User: The target is bacterial single-stranded DNA-binding protein: MAGSVNKVFLMGNLTRDIEVRHISPDTSVAHIGLAVNRRYRTRDGDNREETTFVECEAWGRTGELMSQYLNKGRPVFIEGRLKLDQWQDREGNNRSRLKVVVENFQFVDSKGGDSGGRAGAPAASRSQSETAYEPLEEDDIPF

The starting minibinder is: SEYLYRIYRRLRAKFGARARADLVNGMLSEFEDMVRNGEDPEDAVEYLFAEVADYYRRYLEMNQ

The predicted pose of the binder on its target:
């Protein structure tokens, strides 16, 4: 009986700061944009670069740790699985989009990053509890 | 933007008081990236609504 494997390995740079969205006080999901570059040379000797943008999600502690230590532009190594989102658009057409669900991540060297031997301070841990807390009425959405 | 407001209204209609405004506001950068990359804004709204609705469904399944 043949089995199946759904595993993805990616290394790239964050396209934006990570936002952790709290569905409830104890349940969260992080949205992560990743840019993965591919460099190659044409037979005429031209250097080319191709960038693939991948949307990732990380639930719970994994996502919160990523948001705490990573920000826009930082490199990251991600291990995860593909998830196919499916929905119908307004015209009734079936639509789909692949996303990566993060299972593990690792820091990656950049301009003297983690391999430089110094643990960085958490980048975003305080903003969630202090300055961003204002009781917003849901009618206060800026529309 | 008006697109995020439309998502919020649809979430309120479907999930009531559980629909959180801050969850929708957090979608702004994802929406802008989709449109910048050539997505029709109306299609982006449908995807983002479906994505958030799926989050609520999975959350409700976990907490019963």
């Amino acid at each position: 009986m043949a089995g199946s494997v759904n595993k993805v390995f990616l290394m790239g740079n964050l396209t934006r700061d990570i936002e952790v969205r709290h569905i409830s006080p104890d349940t969260s999901v992080a949205h992560i944009g990743l840019a993965v570059n591919r460099r190659y040379r044409t037979r005429d000797g031209d250097n080319r670069e191709e960038t693939t943008f991948v949307e990732c999600e990380a639930w719970g502690r994994t996502g919160e740790l990523m948001s705490q230590y990573l920000n826009k532009g930082r490199p990251v190594f991600i291990e995860g699985r593909l998830k196919l989102d499916q929905w119908q658009d307004r015209e009734g057409n079936n639509r789909s989009r692949l996303k990566v669900v993060v299972e593990n991540f690792q820091f990656v060297d950049s301009k003297g990053g983690d391999s430089g031997g110094r643990a960085g301070a958490p980048a975003a841990s305080r903003s969630q509890s202090e300055t961003a807390y204002e009781p917003l009425e849901e009618d206060d959405i800026p529309f | 933007s008006e697109y995020l407001y439309r998502i919020y209204r649809r979430l309120r209609a479907k999930f009531g008081a559980r629909a959180r405004a801050d969850l929708v506001n957090g979608m702004l950068s994802e929406f802008e990236d989709m449109v910048r990359n050539g997505e029709d804004p109306e299609d982006a709204v449908e995807y983002l609504f479906a994505e958030v609705a799926d989050y609520y469904r999975r959350y409700l399944e976990m907490n019963q």

Reply: All structures and binding outcomes here are computed predictions, with no experimental measurement behind them.

User: What happens if the binder takes p.Ala17Ile, in a loop, and p.Tyr47Phe, in helix 3?

Reply: Neither original residue has known contacts, because the starting design cannot be placed reliably on the target. The variant ranks worse. Its placement is also uncertain, so contacts offer no explanation, and the starting sequence remains the working design.

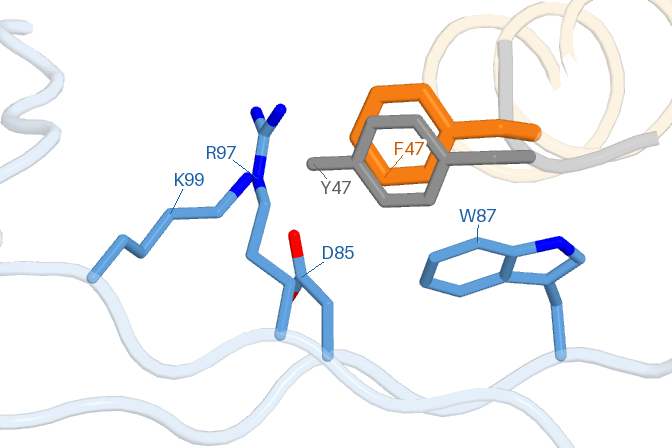
Binder p.Tyr47Phe near target Asp85, Trp87 and Arg97, with the old side chain gray, the new one orange and target residues blue. These views use one predicted model apiece and draw its polar contacts as dashes; the text counts only contacts that most of the models share.

User: What about p.Glu30Gln in helix 2 with p.Glu51Gln in helix 3?

Reply: Again, the old residues have no dependable contacts. Predicted binding is greatly improved, and this becomes the working design. Gln30 rests against target Arg16 and His31 and hydrogen-bonds to target Arg21 and Glu55. Gln51 hydrogen-bonds to target Arg21 and His31. Neutral amides both donate and accept hydrogen bonds, which probably suits this patch of mixed charge, though the two mutations share the credit.

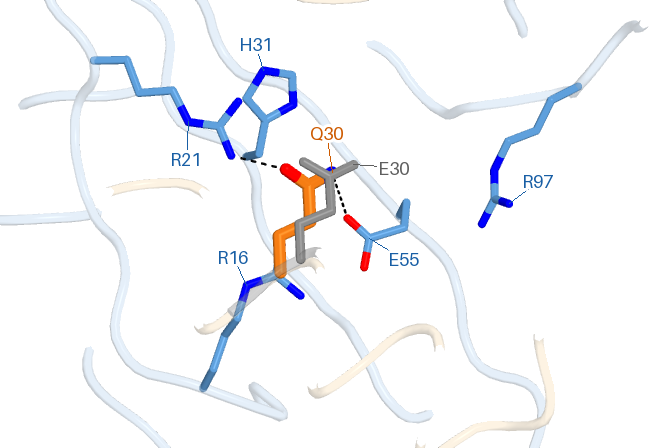
Binder p.Glu30Gln with target Arg16, Arg21, His31 and Glu55.

User: How does p.Asn37Asp fare with p.Tyr47Asp?

Reply: Asn37, in helix 2, lies against target Phe53. Tyr47 hydrogen-bonds to target Asp85 and also touches target Trp87 and Arg97. The pair is predicted to be very damaging and is dropped. The binder no longer has a reliable placement. Losing the aromatic ring and putting an acid near Asp85 could both hurt, as could a charge beside Phe53.

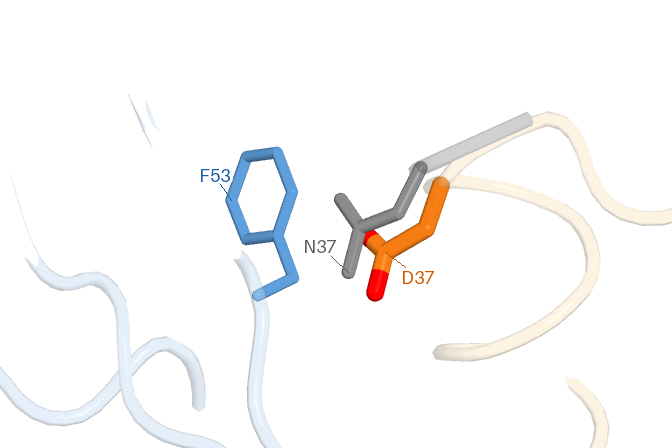
Binder p.Asn37Asp near target Phe53, with the variant overlaid on the earlier pose.

User: And p.Asn25Arg with p.Arg58Gln?

Reply: Asn25, in helix 2, only grazes target Glu19, and Arg58, in helix 3, grazes target Trp59. The modelled interface deteriorates, so neither mutation is kept. Arg25 reaches target Phe143, while Gln58 brushes target Trp59 and Lys83. These contacts do not explain the decline.

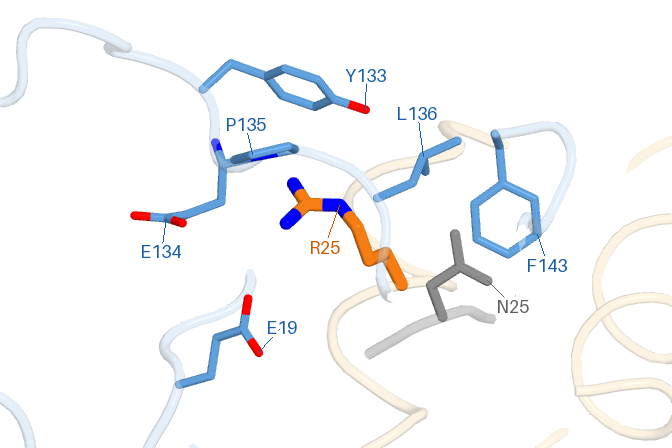
Binder p.Asn25Arg with target Glu19, Leu136 and Phe143.

User: What if p.Gln30Glu is combined with p.Asn37Asp?

Reply: Gln30 hydrogen-bonds to target Arg21 and Glu55, and Asn37 contacts target Phe53. This variant ranks far worse and is set aside. The binder shifts, and Asp37 holds no lasting contact. Glu30 forms a salt bridge with target Arg21 and a hydrogen bond to target His31, but sits close to the negative Glu55. Repulsion there may outweigh the salt bridge, although Asp37 could also be responsible.

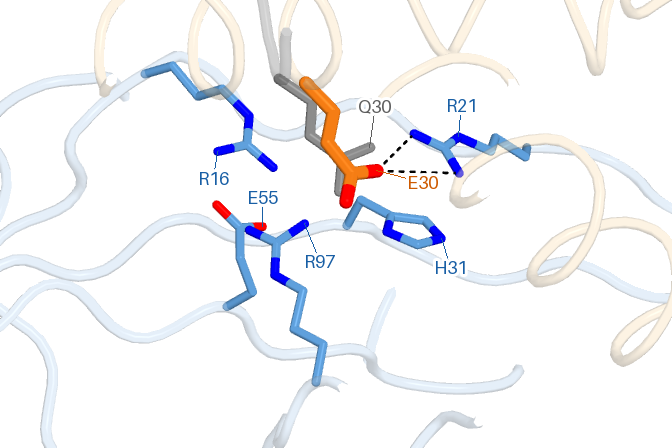
Binder p.Gln30Glu among target Arg16, Arg21, His31 and Glu55.

User: What does p.Glu39Asp do alone?

Reply: Glu39, in the loop between helices 2 and 3, forms a salt bridge with target Arg97. The mutation is predicted to strengthen binding and joins the working design. Asp39 makes the same bridge. Its shorter side chain may hold the charge in place with less flexibility, but the contacts themselves show no difference.

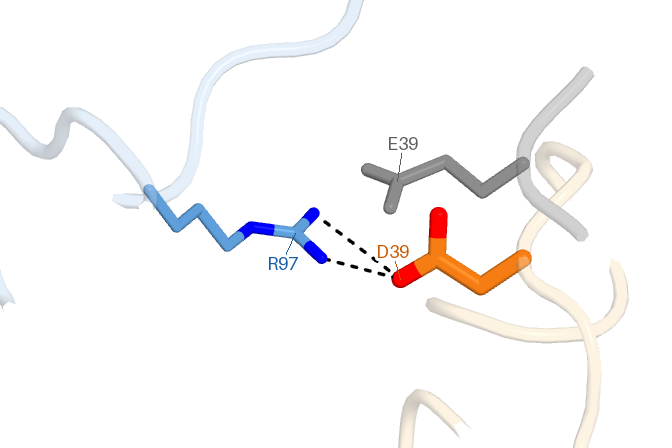
Binder p.Glu39Asp beside target Arg97.

User: And p.Asn25Asp?

Reply: In the current working design, Asn25 leans on target Leu136. Predicted binding is essentially unchanged, and Asn25 stays. Asp25 has no persistent partner on the target, which suggests that the Leu136 contact contributes little.

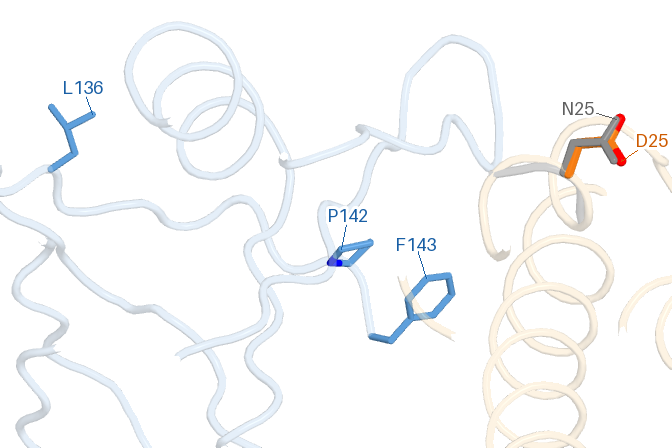
Binder p.Asn25Asp near target Leu136, Pro142 and Phe143.

User: How about p.Leu4Trp with p.Asn25Met?

Reply: Leu4, in helix 1, makes no consistent target contact, while Asn25 touches target Leu136. Predicted binding is reduced, and the pair is not retained. Neither new side chain engages the target. The binder moves, and its Arg20 and Tyr55 lose their contacts with target Ile23. Since Asp25 gives up Leu136 at no evident cost, that movement seems the likelier cause.

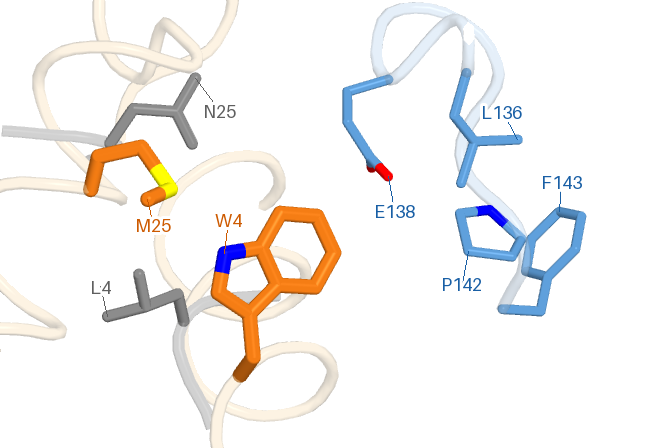
Binder p.Asn25Met and p.Leu4Trp with target Leu136, Glu138, Pro142 and Phe143.

User: What comes of p.Leu4Ile with p.Glu46Trp?

Reply: Leu4 is not a regular part of the interface, whereas Glu46, in helix 3, lies against target Asp89 and Arg90. The modelled interface deteriorates sharply, leaving the working design as it is. Ile4 gains no partner. Trp46 touches the same two target residues, but binder Arg10 loses contact with Arg90. A bulky ring may suit this charged spot less than an acid, though Ile4 could also disturb helix 1.

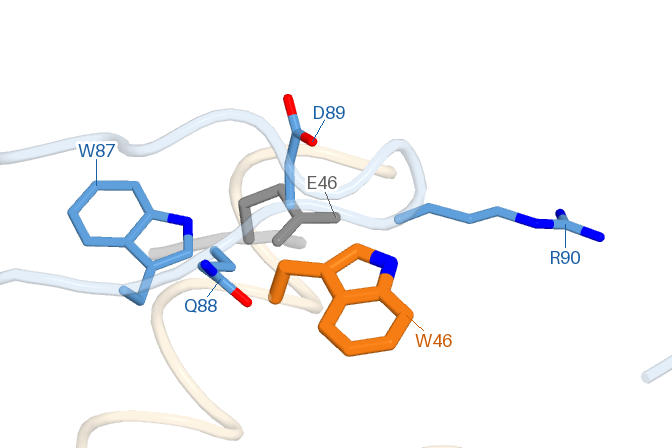
Binder p.Glu46Trp with target Trp87, Asp89 and Arg90.

User: What about p.Gln30Met and p.Asp39Ser?

Reply: Gln30 bonds to target Arg21 and Glu55, and Asp39 pairs with target Arg97. Together the mutations are predicted to weaken binding severely, and both are discarded. The binder's position becomes uncertain. Methionine cannot reproduce the amide's hydrogen bonds and serine cannot form a salt bridge, so either loss might account for it.

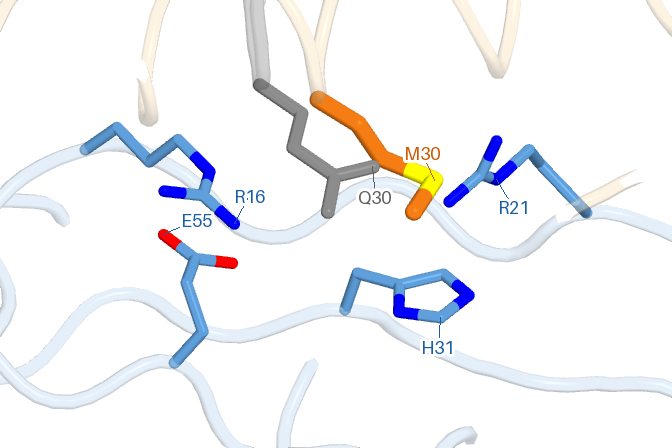
Binder p.Gln30Met near target Arg16, Arg21, His31 and Glu55, with the variant overlaid on the earlier pose.

User: And p.Gly26Ala with p.Tyr47Trp?

Reply: Gly26, in helix 2, skims target Glu19 and Arg21, while Tyr47 meets target Asp85, Trp87 and Arg97. The variant ranks much worse and is not adopted. No dependable binding arrangement emerges. Tryptophan is larger and lacks the hydroxyl that can bond to Asp85, and alanine's methyl group may crowd a close approach to the target.

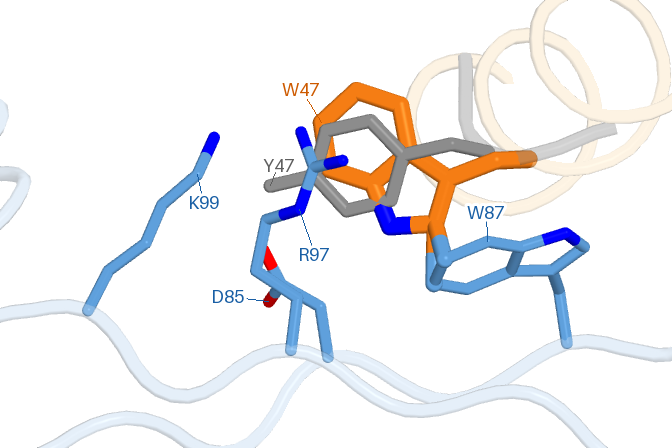
Binder p.Tyr47Trp with target Asp85, Trp87 and Arg97.

User: How does p.Tyr8Phe do with p.Tyr47Phe?

Reply: Tyr8, in helix 1, has no stable target contact, and Tyr47 hydrogen-bonds to target Asp85. Predicted binding is greatly reduced, so both tyrosines stay. The variant cannot be docked with confidence. Phenylalanine keeps the ring but removes the hydroxyl, making the Asp85 bond a plausible cause, although Tyr8 might matter to the binder's own fold.

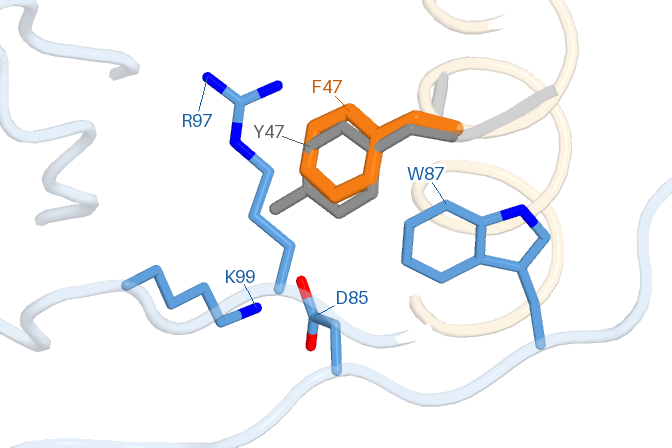
Binder p.Tyr47Phe beside target Asp85, Trp87 and Arg97.

User: What happens with p.Asp54Lys and p.Glu61Arg?

Reply: Neither Asp54, in helix 3, nor Glu61, in the tail beyond it, holds on to the target. The pair is predicted to be advantageous, and both enter the working design. Lys54 forms a salt bridge with target Asp85, while Arg61 stays unpartnered. Binder Tyr55 also trades some contacts, including those with target Glu57 and Trp59, for packing and a hydrogen bond with target Arg21. The salt bridge is an appealing explanation, but the effects cannot be separated.

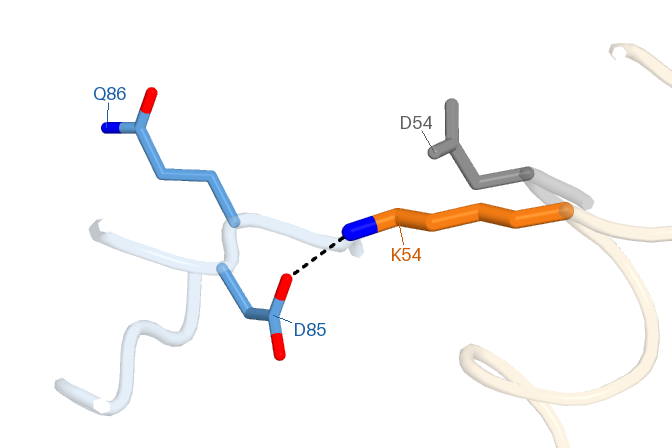
Binder p.Asp54Lys with target Asp85 and Gln86.

User: What about p.Leu28Phe with p.Ala50Ser?

Reply: Leu28, in helix 2, rests on target Glu134, and Ala50, in helix 3, on target Trp87. This variant ranks worse and is left behind. Ser50 still touches Trp87, but Phe28 finds no regular partner. The binder shifts, separating its Tyr55 from target Arg21 and its Tyr5 from target Pro142. New contacts from binder Leu23 and Asn25 apparently do not compensate.

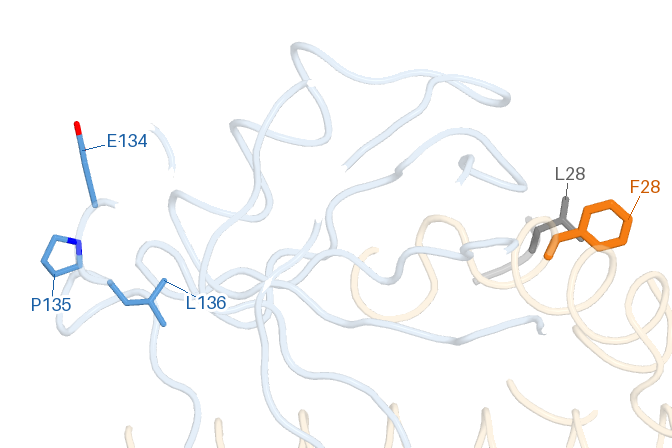
Binder p.Leu28Phe near target Glu134, Pro135 and Leu136.

User: And p.Ala44Val?

Reply: Ala44, in helix 3, has no sustained contact with the target. The mutation is predicted to be highly damaging, so alanine stays. Val44 makes no contact either, yet the binder moves, and its Tyr5 and Tyr55 again lose target Pro142 and Arg21, respectively. The effect is presumably indirect: branched valine is less suited to helices and may disrupt the binder's internal packing.

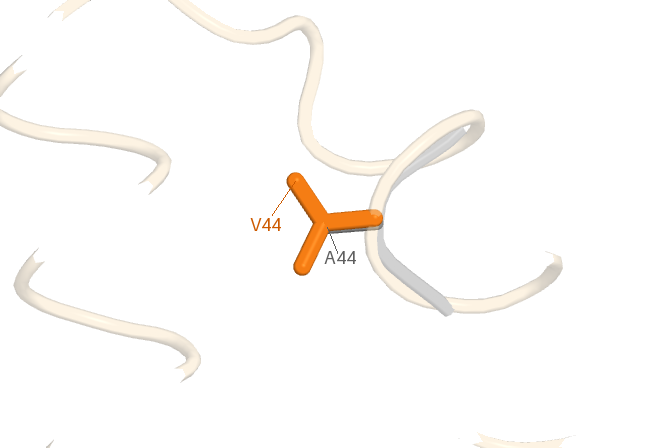
Binder p.Ala44Val, with no target residue near enough to show.

User: What does p.Leu28Phe do by itself?

Reply: It replaces the leucine that contacts target Glu134. Predicted binding is reduced, and the working design keeps Leu28. Phe28 again lacks a partner, and a similar shift separates binder Tyr55 from target Arg21, while binder Arg20 loses its bond to the backbone of target His22. The larger ring is thus enough to cause a decline without Ser50, perhaps by altering how helix 2 sits.

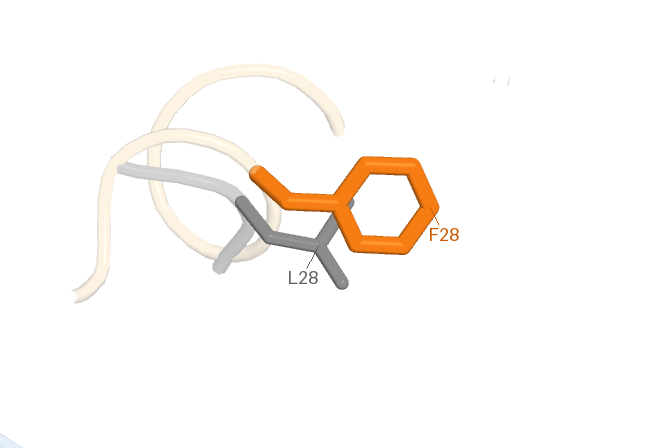
Binder p.Leu28Phe, with the old binder overlaid on the new pose and no target residue near enough to show.

User: Which design is best overall, and what does this target want from a binder?

Reply: The best carries p.Glu30Gln, p.Glu39Asp, p.Glu51Gln, p.Asp54Lys and p.Glu61Arg. It ranks far better than the start and has a confidently predicted interface: SEYLYRIYRRLRAKFGARARADLVNGMLSQFEDMVRNGDDPEDAVEYLFAQVAKYYRRYLRMNQ

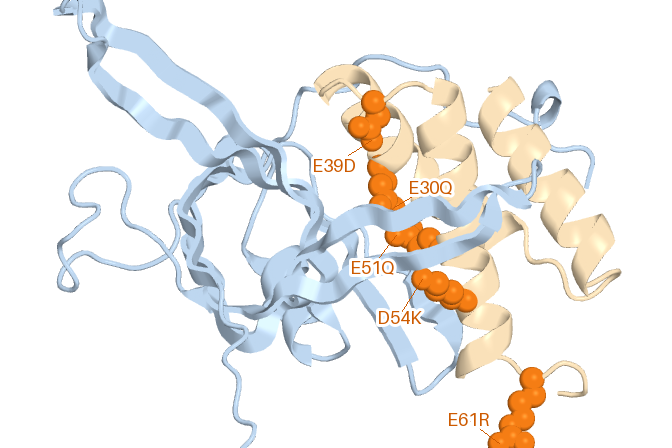
The whole final complex, with the target pale blue, the binder pale orange and side chains that differ from the start as orange spheres.

The predictions favor an interface carried mainly by helices 2 and 3 against the target's strands. At binder positions 30 and 51, they favor neutral amides that hydrogen-bond within the target's Arg21, His31 and Glu55 patch. Position 47 appears to need tyrosine, with its ring against target Trp87 and Arg97 and its hydroxyl available to Asp85, although every replacement comes with a second mutation. Complementary charges surround it: a short acid at 39 for target Arg97 and, less certainly, lysine at 54 for target Asp85.

The predictions also favor keeping Ala44 small and Leu28 rather than phenylalanine, preserving the pose in which binder Tyr55 meets target Arg21. On evidence from paired mutations only, they argue against acids at binder positions 30 and 37, tryptophan at 46, and replacing the hydrogen-bonding side chains at 30 and 47 with more hydrophobic ones.